Side-chain swaps in a minibinder against 6-carboxy-5,6,7,8-tetrahydropterin synthase

The target, from Clostridium: MNTYYKFKFYINGRHSVTFGTNKSNIHPHTWEVVLIMKTKLDEEVNFTIFEKKLEEYFSNYEGKYLNELDEFIDINPTMENMGKILCEDIKALVDDEVLILKKIEISENPMRTYIIETI

The starting 64-residue binder: SEVEENLRWWRDDVREARARGEPLSRNELAALQNPAAYFQRYFARNGASEESAADLQLILDALQ

The site combines target strand residues, including Y10, N12, R14, H27 to T30 and E32, with loops bearing E62 and E108 to R112, and helical E55. Binder helix 1 lies against target P28, while helix 2 reaches from target M111 across T30 to E55. All structures and outcomes here are model predictions, untested by experiment. Each step alters the parent, meaning the best design so far.

1. N34Y with P35W is predicted to bind far worse than the parent. In binder helix 2, both original residues rest on target T30, and N34 hydrogen-bonds to its backbone. The variant cannot be placed reliably; two large rings may be too much for this close approach.

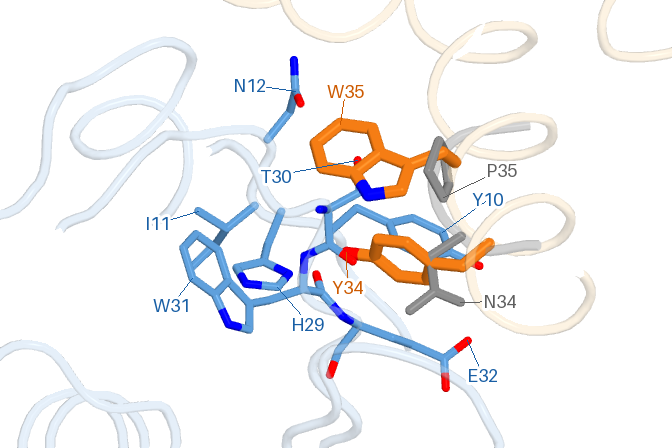
N34Y and P35W laid onto the parent's pose near target Y10, T30 and E32, with old side chains gray, new ones orange and target residues blue. In every panel, a dashed line is a polar contact in that particular model; some don't hold up in repeat predictions, and the text doesn't count them.

2. With A31L and Q33K in helix 2, the modelled complex forms less readily. The leucine only grazes target H29, E108 and N109, and the lysine keeps glutamine's contact with target P110. Binder A30 leaves target N109, so the added bulk may disturb the fit.

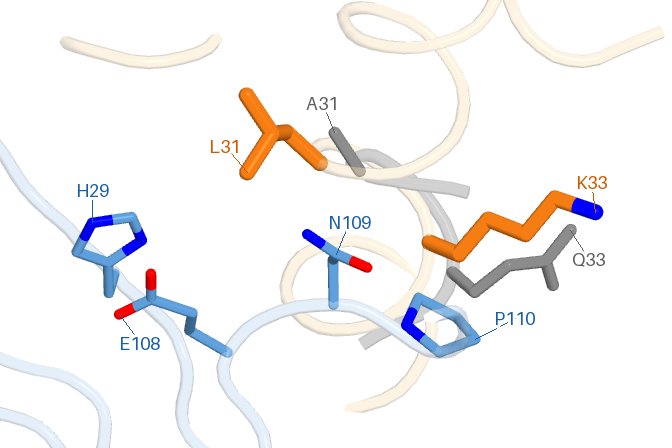
A31L and Q33K beside target H29, E108, N109 and P110.

3. N34S with Y38L is likely very detrimental to binding. No dependable pose emerges. Binder Y38 had covered target Y10, N12 and T30 and hydrogen-bonded to target E62. Leucine cannot make that bond, and shortening both side chains plausibly hollows out the interface.

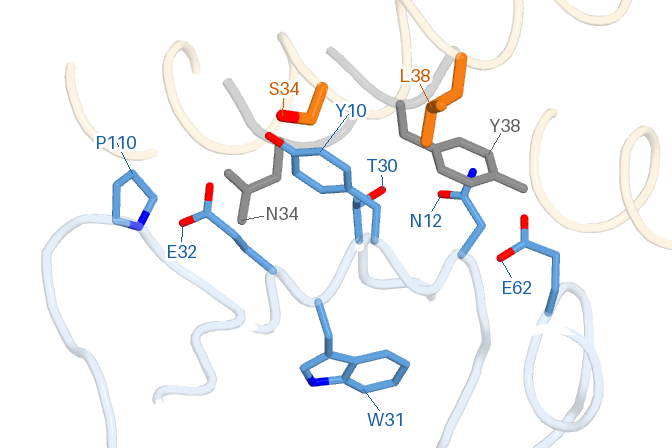
N34S and Y38L with target Y10, N12, T30 and E62.

4. After F39D and R45I in helix 2, the binder shows a loss in predicted affinity. The salt bridge from binder R45 to target E55 goes, as does F39's light touch on target N12. Helix 1 also loses contacts, so the bridge alone need not explain it.

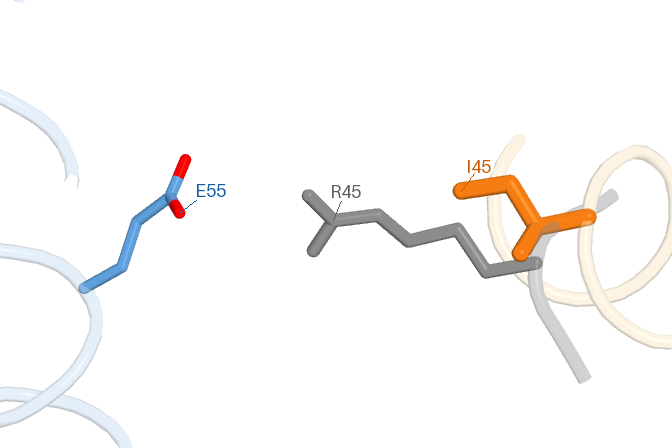
R45I and target E55.

5. Carrying A30G and N34F, the binder makes a stronger computed interaction. Phenylalanine gives up the backbone hydrogen bond but spreads from target Y10 and T30 onto E32 and S107 through P110. Glycine surrenders packing, yet may let the helix settle closer, as binder N27 now hydrogen-bonds to target N109. Both swaps pass into the new parent.

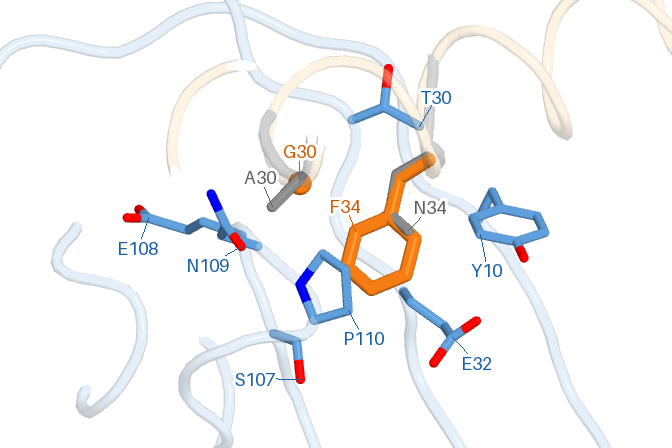
N34F and A30G with target Y10, T30, E32 and S107 to P110.

6. F34P with S52D probably makes a worse binder. Proline keeps target T30, E32 and P110 but cannot reach Y10 or S107 through N109, and it may strain the helix. Binder position 52, in helix 3, makes no lasting contact either way, which points toward the lost ring.

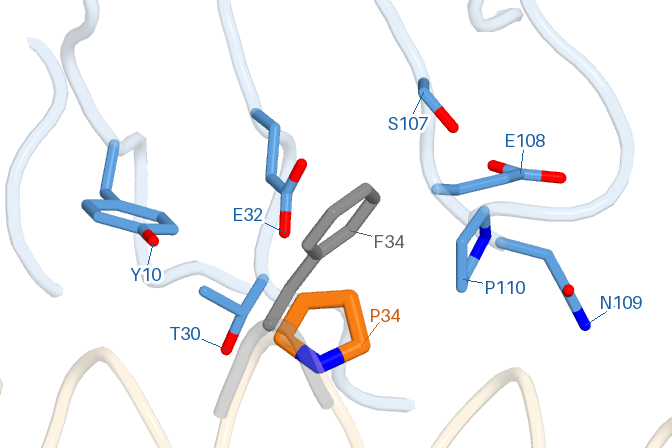
F34P with target Y10, T30, E32 and S107 to P110.

7. Set against the parent, E2Q with N46R gives superior predicted binding. In helix 1, glutamine trades a salt bridge with target R14 for simple packing. In helix 2, arginine pairs with target E62, where asparagine had no stable contact. Both swaps make the binder more positive, which may suit that nearby acid, and both are kept.

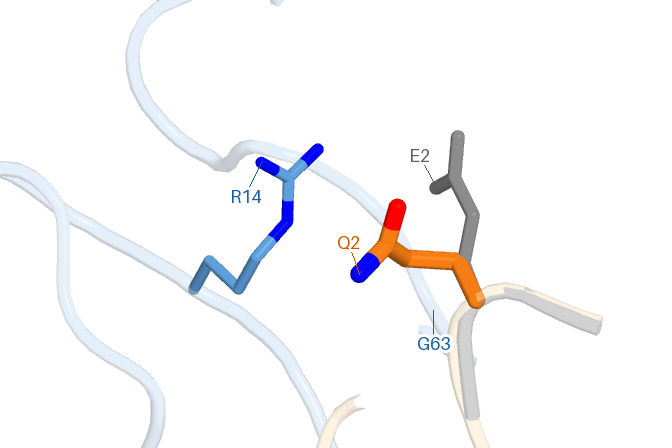
E2Q beside target R14 and G63.

8. With R26M and P35A, the modelled complex forms much less readily. Methionine still lies against target M111, but alanine hardly reaches target T30, and binder N27 loses its backbone hydrogen bond to target N109. Proline's ring may be needed to seat helix 2.

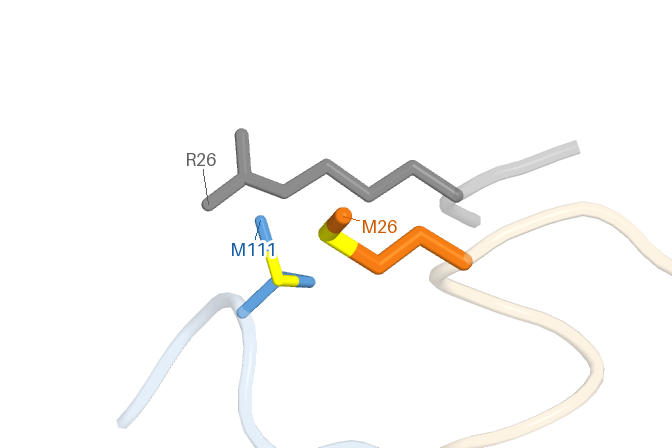
R26M against target M111.

9. Q2D with N6D is expected to harm binding greatly. Binder D2 largely withdraws from target R14, but D6 keeps the hydrogen bond to target N12, and both D6 and binder E5 form salt bridges with R14. The contacts do not explain the loss, though burying carboxylates can be costly.

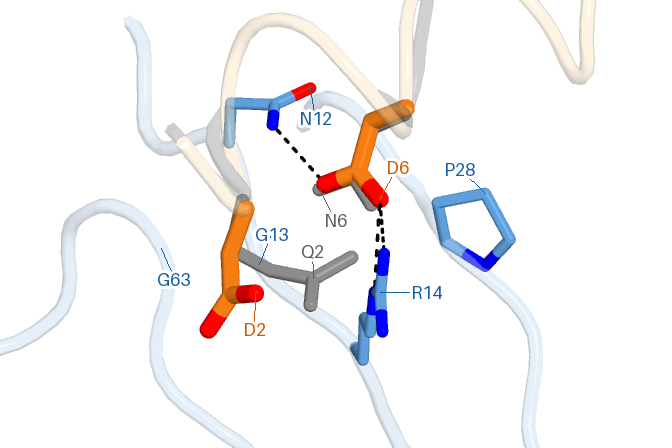
N6D and Q2D with target N12, R14, P28 and G63.

10. W10Y and A31K bring a large drop in predicted affinity. In helix 1, tyrosine gains hydrogen bonds to target T30 but loses tryptophan's packing on target H29, while the lysine merely brushes target N109. Broad ring contact may matter more here than added polar bonds.

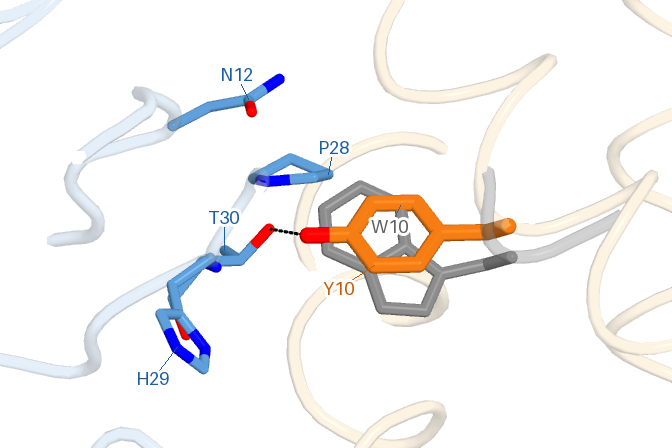
W10Y with target P28, H29 and T30.

11. Carrying F39M and R45T, the binder makes a far weaker computed interaction. The parent's residues only skim target N12 and E55, and neither replacement holds a contact. Binder W10 slips off target H29, as in step 4, so the aromatic at 39 may support helix 1 indirectly.

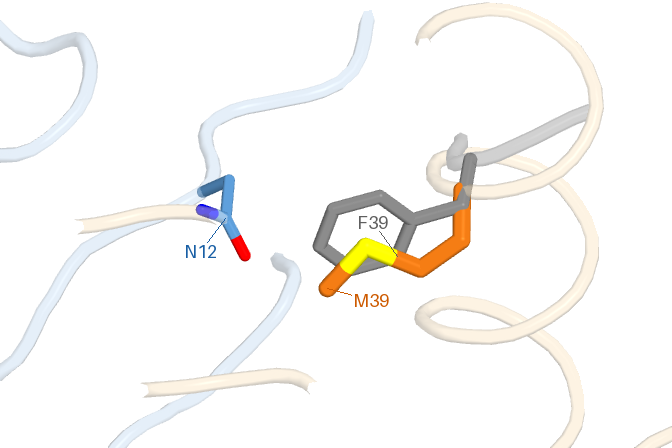
F39M near target N12.

12. Q2E with W9F probably makes a much worse binder. The glutamate turns from target R14 to a salt bridge with target K64. The smaller ring at binder position 9 keeps target P28 but exchanges H27 for R14. Binder N6 also leaves P28, suggesting that helix 1 shifts.

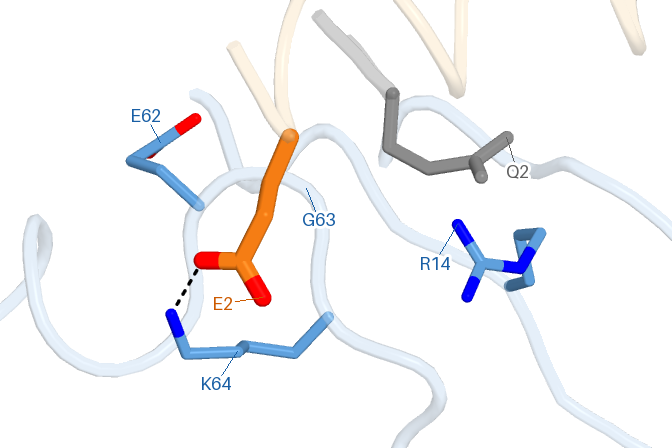
Q2E with target R14, G63 and K64.

13. Beside the parent, F34W with F39H shows far inferior predicted binding. Tryptophan reaches the same target residues as phenylalanine, and histidine still only grazes target N12. However, binder N27 loses its hydrogen bonds to target N109 and binder Q33 leaves target P110, as though the larger ring pushes that loop away.

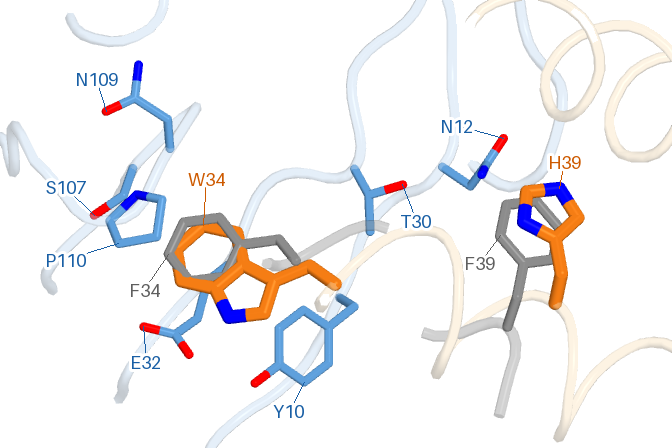
F34W and F39H with target Y10, N12, T30, N109 and P110.

14. With Q33E and F39Y, the modelled complex forms more readily. Glutamate rests on target P110 as glutamine did. Tyrosine keeps the aromatic ring and adds a hydroxyl, turning a glancing contact with target N12 into a hydrogen bond. That is the clearer structural change, though the swaps are not separated, and both are carried forward.

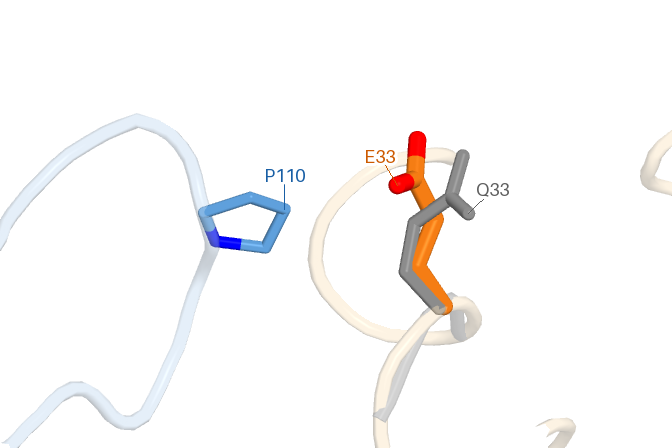
Q33E against target P110.

15. Q2E with Y39F is likely very detrimental to binding. These reversions remove the hydrogen bond to target N12 and the packing on target R14, leaving only a faint contact with target G63 at binder position 2. Binder E33 and R46 remain, so they evidently cannot sustain the predicted gains alone.

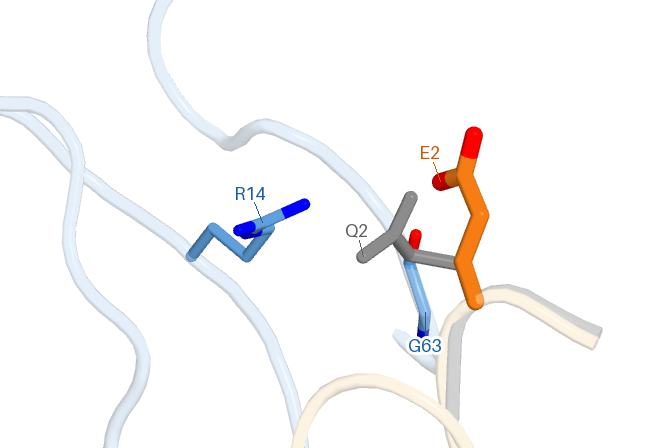
Q2E near target R14 and G63.

16. After N27D and R45I, predicted affinity is about level with the parent, which stays in place. Aspartate preserves the hydrogen bonds to target N109 and forms a salt bridge with target R112, while isoleucine drops the bridge to target E55. The effects may cancel, or both may be small.

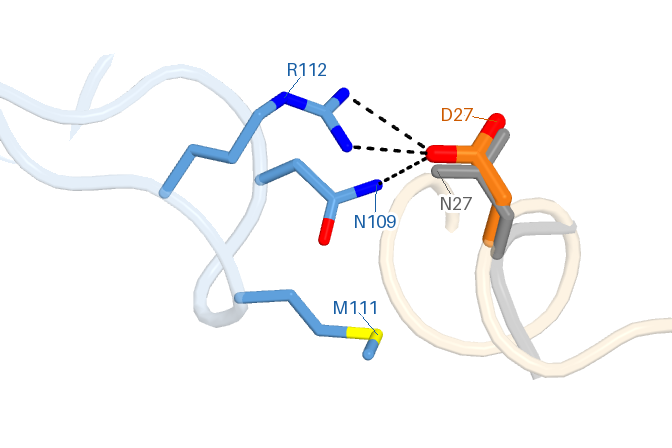
N27D with target N109, M111 and R112.

17. Carrying R26Y and P35V, the binder makes a far weaker computed interaction. It has no reliable pose, so the former contacts with target M111 and T30 cannot be followed. Valine is close to proline in size but shapes the backbone differently, which may matter, as may the tyrosine's bulk.

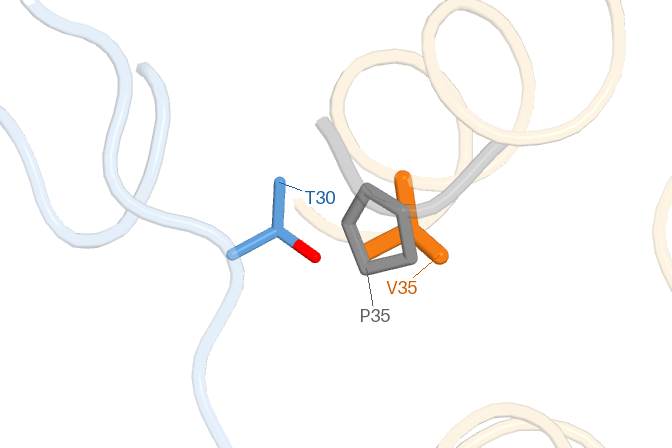
P35V beside target T30.

18. P35H with R46Y probably makes a much worse binder. Again the placement is uncertain. Histidine puts a larger, polar ring where proline met target T30, and tyrosine cannot reproduce the salt bridge to target E62. Either could be responsible.

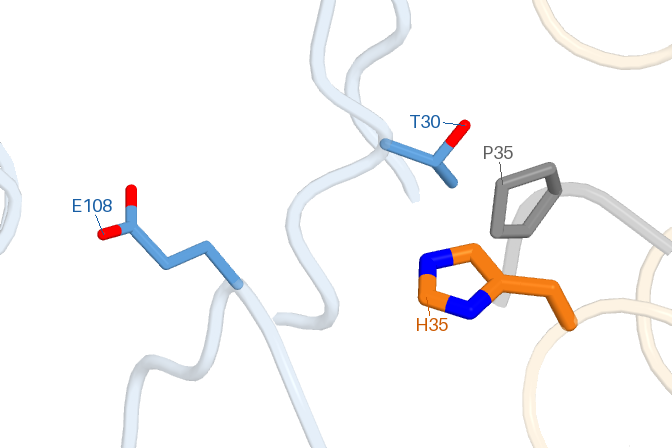
P35H near target T30 and E108.

The best design comes from step 14 and carries E2Q, A30G, Q33E, N34F, F39Y and N46R. It has a confidently modelled interface and is predicted to bind far better than the start.

Its sequence: SQVEENLRWWRDDVREARARGEPLSRNELGALEFPAAYYQRYFARRGASEESAADLQLILDALQ

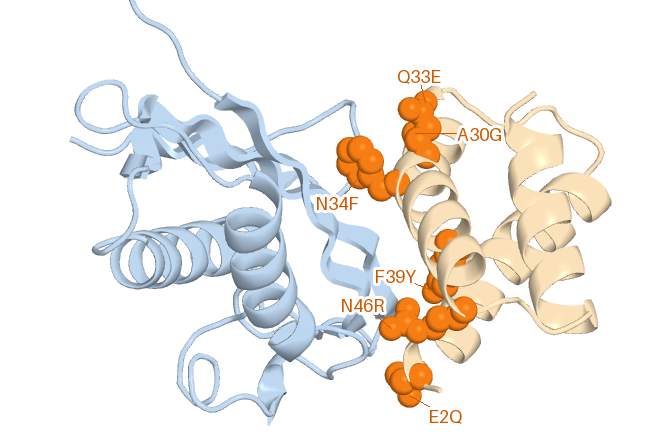
The final complex, with the target pale blue, the binder pale orange and side chains that differ from the start as orange spheres.

Because the swaps come in pairs, individual preferences remain inferences. At the centre, the predictions favor phenylalanine at binder position 34, spanning target Y10, T30 and the loop around P110, with glycine at 30 and proline at 35. Binder Y38 and Y39 supply rings with hydrogen bonds to target E62 and N12, and arginine at 46 also pairs with E62. In helix 1, they favor neutral, polar Q2 and N6 near target R14, and tryptophans at 9 and 10 over target H27 to H29. Binder position 27 appears to accept asparagine or aspartate against target N109, while the bridge from binder R45 looks negotiable.

The predictions argue against replacing binder P35, enlarging A31, going larger or smaller than phenylalanine at 34, shrinking the tryptophans, or placing acids at 2 and 6, even where a new salt bridge appears.